# Substitutions in an antibody Fv against a Dyadobacter protein

The target is a C-type lysozyme inhibitor domain-containing protein from Dyadobacter.

Target sequence, possibly a single domain: MTARLLAFELTFCIAASLHGCSKNEPAVMCTEEFRSVTLLVPGDSLTTAYTVRLSNSDTIRYSQRWGLGGNHYIVLDDSYQPKLSGGVDNFRFIGTRAGQVVVSEDYVIKADQCHIEKISGKTEL

Starting Fv, numbered sequentially along each chain: VH: QITLKESGPTLVKPTQTLTLTCTFSGFSFPSLVLGVSWIRQPPGKALEWLASIYRNDYKKYNPSLKSRLTVTKDTSKNQVVLTMTNMDPVDTATYYCARAIKNFFDYWGQGTLVTVSS VL: DIQMTQSPSSLSTSVGDRVTITCRASQDILIVVAWYQQKPGKAPKLLIYDADDLQSGVASRFSGSGSGTDFTFTISSLQPEDVATYFCQQTEEPPLTFGQGTKLEIK

Predicted structure:
Amino acid sequence: MTARLLAFELTFCIAASLHGCSKNEPAVMCTEEFRSVTLLVPGDSLTTAYTVRLSNSDTIRYSQRWGLGGNHYIVLDDSYQPKLSGGVDNFRFIGTRAGQVVVSEDYVIKADQCHIEKISGKTEL
Amino acid sequence: QITLKESGPTLVKPTQTLTLTCTFSGFSFPSLVLGVSWIRQPPGKALEWLASIYRNDYKKYNPSLKSRLTVTKDTSKNQVVLTMTNMDPVDTATYYCARAIKNFFDYWGQGTLVTVSS
Amino acid sequence: DIQMTQSPSSLSTSVGDRVTITCRASQDILIVVAWYQQKPGKAPKLLIYDADDLQSGVASRFSGSGSGTDFTFTISSLQPEDVATYFCQQTEEPPLTFGQGTKLEIK
């Protein structure tokens, strides 16, 4: 969400109130990357796909109708970073064909203050 | 940081083909969800999405205009090119290119007004 | 095609007031809505994506909510620099479609 650091603004404004204390220190800025964890699922297109954060059952669904090309599916992307910031958790990607679960893959994903990172989990089946 | 800029003719005659180039910097196509899109806005009217292109040369077009549109990219030049055939006065609009994250647009060029008239 | 119907078409209100703009999708699109601000002669600026996620660098007085077919964009306390036209967009499926816009003025 935000990468600004506010604490530094007061670094040299001790109890004696020094003249010229500045709040101009730039915020730490994240790169403008938009990272994603994806899975290639061979065969017919999945009819539904979603990811569950296992610790709290948060269910994340990305629209797949725009297509990623070649049966790639988003497991998680940087839109989730704010909800995971500074942490790590277990996620499960679920894919179905015609109402039958055909994919169930587990991921460990962490986030720093800027981006998500896959710690473990398959890139392809 | 991230910039996009549209270039091309500002005046075309009816029936001519419009070619617009989007030159961008500060990003590439590192993931399948990043792309560049073309959106236009007739004066005083709503935005209309035209086309998108993504990393694997995956392309999507507005179905109502698909027969008239072609989008291509040249990654060595950081360029995306839109071609729109058979221009008509109703196509007068400001044409934008924008970085697409999935299907939403987080950075936009300044736009270029294209006028179609005799 | 998914149609986005936005209301009101225009709104005049005072600095400090709460502003609410609504957008209705013609079919269920879960949460895949974005909101843009556009000032005269300028490109749109993304404010909100996925219904309620604030874009980096956007002031916290802007917020979004909703799911399914009904979506709301809110400015908690209107500022003079917020005079603009606001658009919603469904990001679910092509053709990607926008609302017709809400022109916001101060009076």

All structures and effects on binding described here are computed predictions, not laboratory measurements.

## Trial 1: heavy-chain Tyr58Gln and Lys60Tyr

The calculation is indifferent to heavy-chain Tyr58Gln and Lys60Tyr, made together in CDR-H2. Position 58 shifts its contact from target Gly67 to Gly69. Tyr60 lies against target Trp66, as the lysine does, and adds a hydrogen bond to the Gly67 backbone. This rearrangement brings no net gain, so the starting Fv remains the working design.

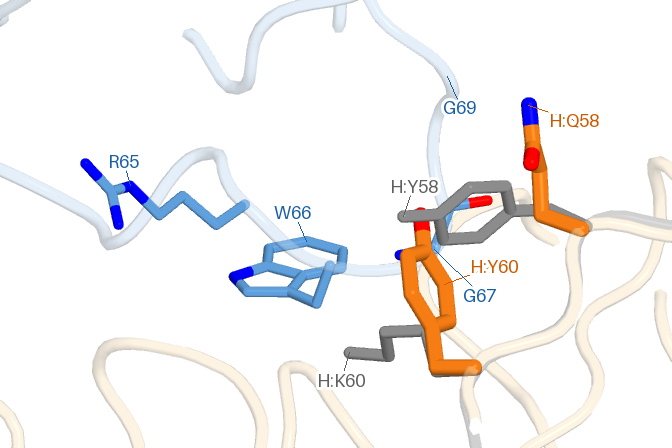
Heavy-chain Tyr58Gln and Lys60Tyr, with old side chains in gray, new ones in orange, and target Arg65, Trp66, Gly67 and Gly69 in blue. Throughout, dashed lines are the polar contacts of just the one model drawn; some don't hold up in repeat predictions, and the text doesn't count them.

## Trial 2: light-chain Glu92Trp

Light-chain Glu92Trp, in CDR-L3, is neither favored nor disfavored, and is not kept. The backbone hydrogen bond to target Ser63 survives, while the side chain exchanges its hydrogen bond to that serine for packing.

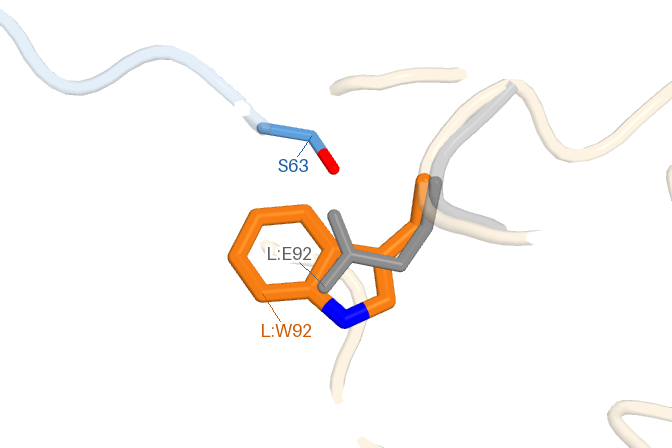
Light-chain Glu92Trp beside target Ser63.

## Trial 3: light-chain Leu30Ile and Pro94Ala

Pairing light-chain Leu30Ile in CDR-L1 with Pro94Ala in CDR-L3 makes little difference. Leu30 rests against target Arg61 and Pro94 grazes target Trp66, whereas neither replacement holds a lasting contact. Both original contacts therefore seem to contribute little. The working design is unchanged.

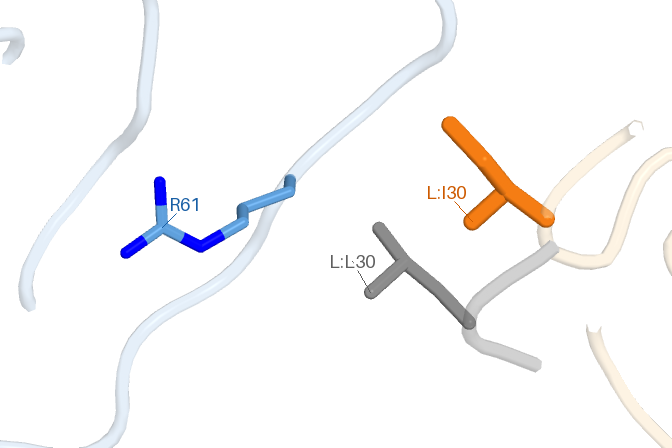
Light-chain Leu30Ile beside target Arg61.

## Trial 4: heavy-chain Lys102Leu

Heavy-chain Lys102Leu, in CDR-H3, is strongly disfavored by the calculation. Lysine lies against target Trp66 and Ile74 and forms a salt bridge with Asp77. With leucine, the complex cannot be modelled reliably. Losing the charge that pairs with Asp77 is a likely cause, and lysine stays.

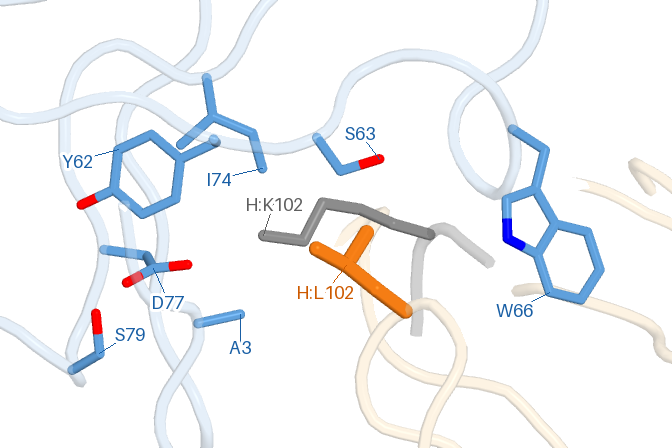
Heavy-chain Lys102Leu among target Tyr62, Trp66, Ile74 and Asp77.

## Trial 5: heavy-chain Lys102Arg

The calculation favors heavy-chain Lys102Arg, which enters the working design. Arginine preserves the salt bridge with target Asp77 and the contact with Ile74, and its aromatic partner is Tyr62 instead of Trp66. Its longer reach and flat guanidinium group may help it meet a carboxylate and an aromatic ring at once.

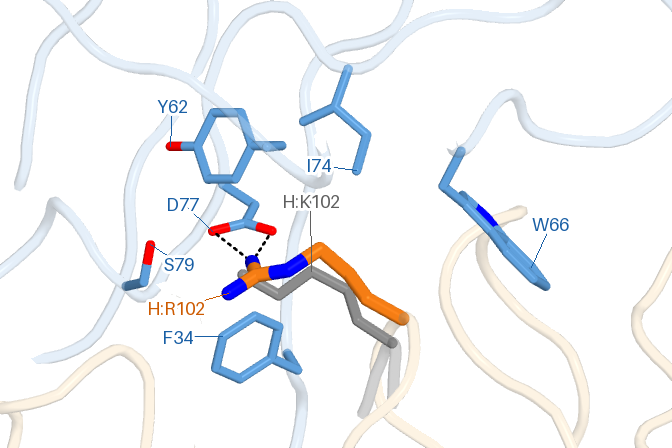
Heavy-chain Lys102Arg with target Tyr62, Trp66, Ile74 and Asp77.

## Trial 6: heavy-chain Arg99Thr and Arg102Tyr

Together, heavy-chain Arg99Thr and Arg102Tyr are strongly disfavored and are set aside. In the working design, Arg99 donates a hydrogen bond to the backbone of target Glu32, and Arg102 pairs with target Asp77. Without these CDR-H3 arginines, no dependable arrangement of the complex emerges, and the trial cannot apportion the loss between them.

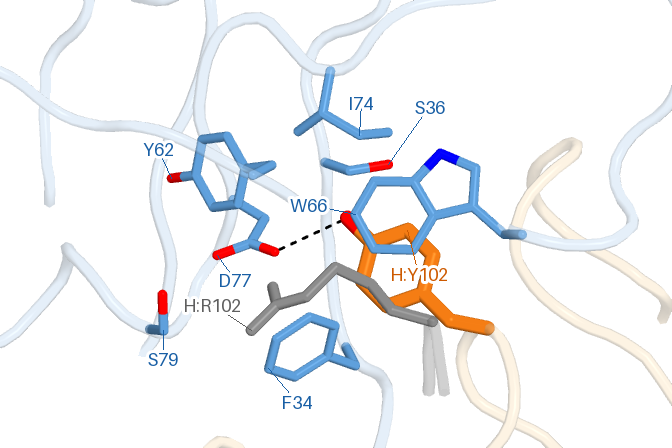
Heavy-chain Arg102Tyr near target Tyr62, Trp66, Ile74 and Asp77.

## Trial 7: heavy-chain Tyr58His and light-chain Thr91Val

The calculation disfavors heavy-chain Tyr58His combined with light-chain Thr91Val in CDR-L3. Histidine touches target Leu68 and Gly69, as the tyrosine now does. Val91 makes a backbone hydrogen bond to target Ser63, which the threonine only brushes. These contacts do not explain the decline, and neither substitution is kept.

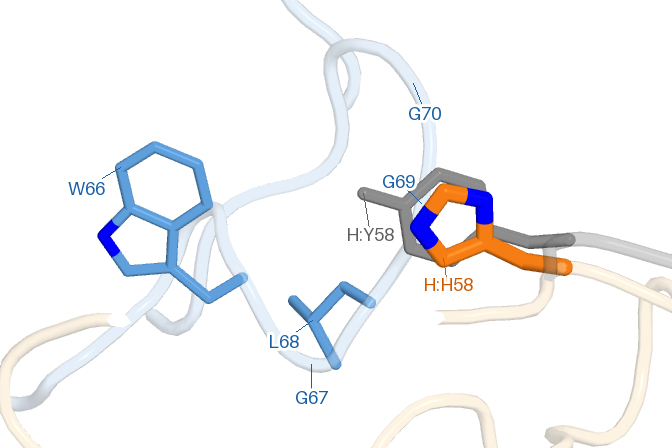
Heavy-chain Tyr58His beside target Gly67, Leu68 and Gly69.

## Trial 8: light-chain Val32Phe

Light-chain Val32Phe, in CDR-L1, is favored and carried forward. Valine scarcely reaches target Ser63, but phenylalanine settles against both Tyr62 and Ser63, probably filling space left open beside this loop. Elsewhere, heavy-chain Ser31 and Leu32 gain contacts with target Ser36 and Thr38, respectively, while light-chain Tyr49 leaves target Ser79.

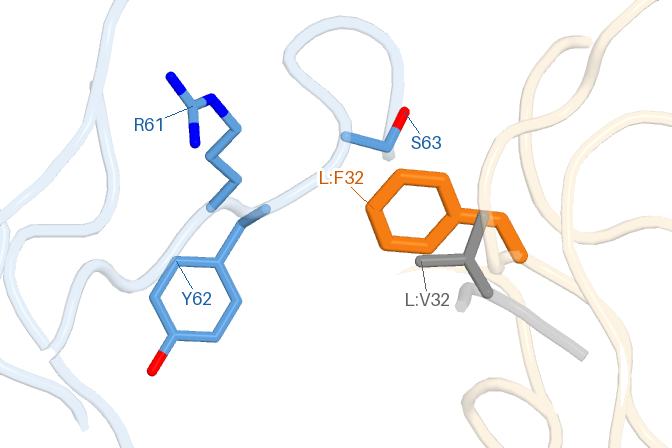
Light-chain Val32Phe with target Arg61, Tyr62 and Ser63.

## Trial 9: light-chain Leu30Asp and Glu92Asp

Light-chain Leu30Asp and Glu92Asp are jointly favored by the calculation, and both join the working design. Leu30 has no stable partner at this stage, whereas Asp30 forms a salt bridge with target Arg61. Asp92 retains the hydrogen bonding to target Ser63 and adds a salt bridge with Arg65 and a backbone-to-backbone hydrogen bond with Trp66.

Heavy-chain Trp49 and Tyr54 also gain interactions with target Trp66, although heavy-chain Val33 loses its contact there. Short acidic side chains appear to suit this arginine-bearing loop, but neither substitution is tested alone.

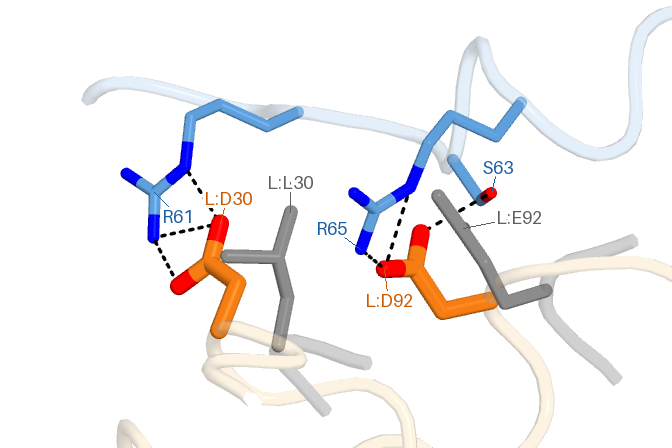
Light-chain Leu30Asp and Glu92Asp with target Arg61, Ser63 and Arg65.

## Trial 10: heavy-chain Tyr58Ile

Heavy-chain Tyr58Ile comes out level with the working design and is not adopted. Isoleucine only skims target Leu68 and Gly69, where tyrosine packs, while heavy-chain Lys60 gains a hydrogen bond to the target Gly67 backbone. Either the ring contributes little or adjustments elsewhere offset its loss.

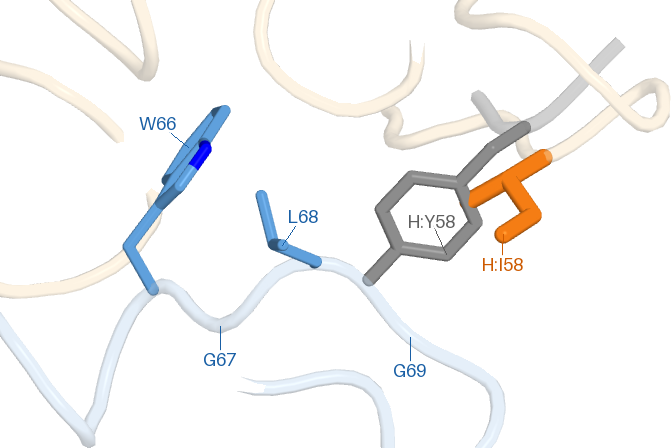
Heavy-chain Tyr58Ile near target Gly67, Leu68 and Gly69.

## Trial 11: light-chain Glu93Arg

The calculation shows no preference for or against light-chain Glu93Arg in CDR-L3. Glutamate forms a salt bridge with target Arg65; arginine still touches that residue but brings a like charge close to it. The ion pair may be worth little, or a new hydrogen bond between heavy-chain Tyr107 and target Glu32 may compensate. Glutamate stays.

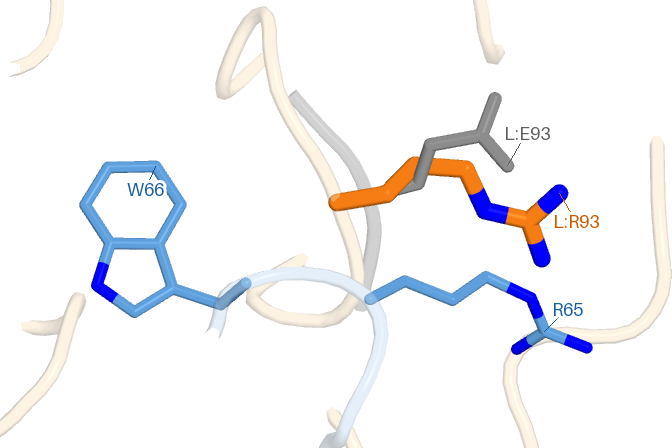
Light-chain Glu93Arg beside target Arg65 and Trp66.

## Trial 12: heavy-chain Arg102Thr

The calculation strongly disfavors heavy-chain Arg102Thr. Threonine touches target Trp66 but gives up the packing against Tyr62 and Ile74, a backbone hydrogen bond to Trp66 and the salt bridge with Asp77. A short, neutral side chain apparently cannot serve this site, so arginine is retained.

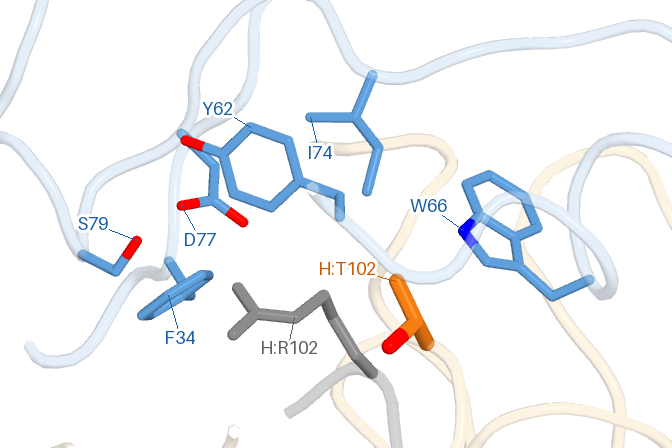
Heavy-chain Arg102Thr among target Tyr62, Trp66, Ile74 and Asp77.

## Trial 13: light-chain Pro94Phe

Light-chain Pro94Phe is disfavored and dropped. Both side chains meet target Trp66, but with phenylalanine present, heavy-chain Trp49 and Lys60 lose their contacts with that residue, while heavy-chain Val33 gains one. Since alanine is tolerated in trial 3, added bulk around Trp66 is a likelier cause than the loss of proline itself.

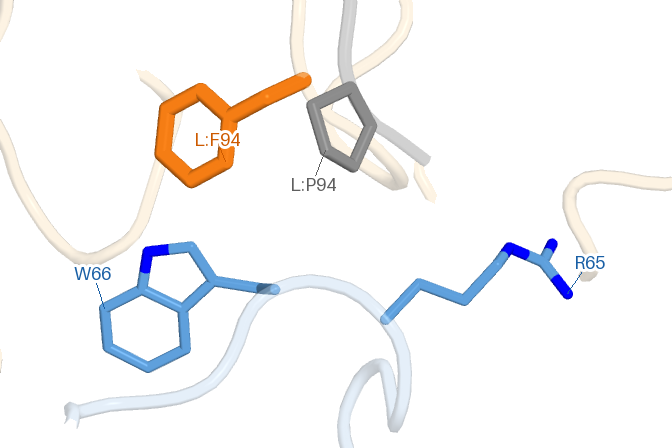
Light-chain Pro94Phe with target Arg65 and Trp66.

## Trial 14: heavy-chain Tyr54Phe

Heavy-chain Tyr54Phe, in CDR-H2, is neutral in the calculation. Removing the hydroxyl removes a hydrogen bond to target Trp66, but the ring stays in contact. That bond seems dispensable, although a new salt bridge between light-chain Asp53 and target Lys83 could mask a cost. The working design keeps tyrosine.

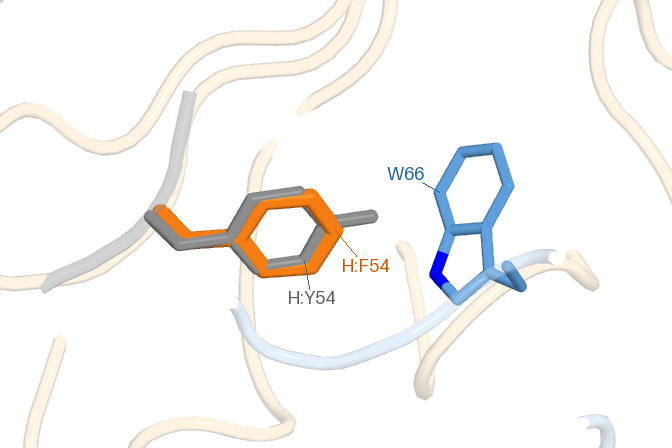
Heavy-chain Tyr54Phe beside target Trp66.

## Trial 15: light-chain Asp92Asn and Leu96Ile

Light-chain Asp92Asn with Leu96Ile, both in CDR-L3, is neither favored nor disfavored, and the pair is not retained. Asn92 loses the salt bridge with target Arg65 and the side-chain hydrogen bond to Ser63, yet keeps its backbone bonds to Ser63 and Trp66. Ile96 meets target Trp66 as leucine does. Taken with trial 2, this suggests that backbone contacts matter more than charge at position 92.

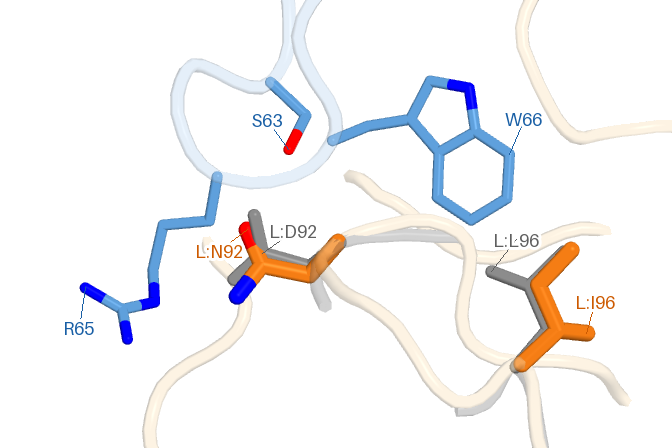
Light-chain Asp92Asn and Leu96Ile with target Ser63, Arg65 and Trp66.

## Trial 16: heavy-chain Arg102Tyr

Made alone, heavy-chain Arg102Tyr is strongly disfavored by the calculation. Tyrosine lies against target Trp66, Leu68, Ile74 and Asp77, but offers Asp77 a hydrogen bond in place of the salt bridge. Heavy-chain Ser31, Val33 and Leu34 also lose contact with target Phe34. Broad packing appears unable to replace the positive charge, and arginine remains.

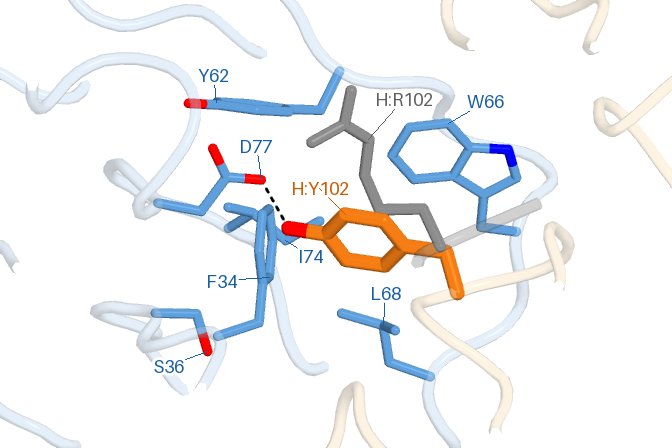
Heavy-chain Arg102Tyr among target Phe34, Trp66, Leu68, Ile74 and Asp77.

## The resulting design

The highest-ranked design carries heavy-chain Lys102Arg and light-chain Leu30Asp, Val32Phe and Glu92Asp. The calculation strongly favors it over the starting Fv and predicts its interface with confidence.

Final sequence: VH: QITLKESGPTLVKPTQTLTLTCTFSGFSFPSLVLGVSWIRQPPGKALEWLASIYRNDYKKYNPSLKSRLTVTKDTSKNQVVLTMTNMDPVDTATYYCARAIRNFFDYWGQGTLVTVSS VL: DIQMTQSPSSLSTSVGDRVTITCRASQDIDIFVAWYQQKPGKAPKLLIYDADDLQSGVASRFSGSGSGTDFTFTISSLQPEDVATYFCQQTDEPPLTFGQGTKLEIK

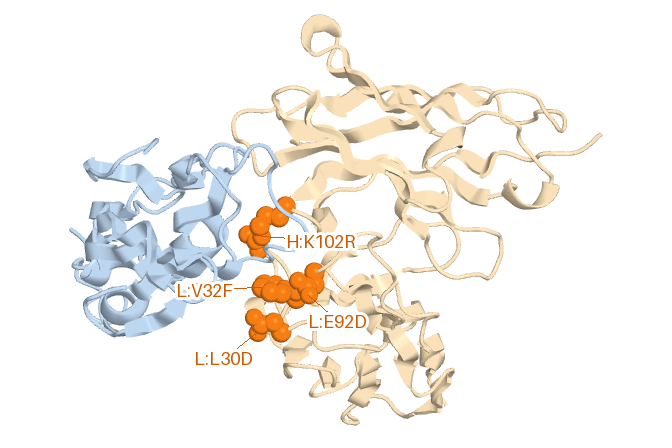
The whole final complex, with the target in pale blue, the binder in pale orange and side chains that differ from the start as orange spheres.

## What the target wants from a binder

Above all, the predictions favor a long, positively charged side chain at heavy-chain position 102, facing target Asp77, with arginine ahead of lysine. They also favor phenylalanine at light-chain position 32, against target Tyr62 and Ser63. Aspartates at light-chain positions 30 and 92, opposite target Arg61 and Arg65, are favored as a pair, although the charge at 92 appears dispensable.

In the modelled complex, both chains surround target Trp66, while CDR-H1 and heavy-chain Ile101 cover target Phe34. Heavy-chain positions 54 and 58 and light-chain position 93 each tolerate a single substitution without gain.

The predictions argue most strongly against a neutral residue at heavy-chain position 102, whether aliphatic, polar or aromatic. They also disfavor a bulky ring at light-chain position 94, and the combination of heavy-chain His58 with light-chain Val91.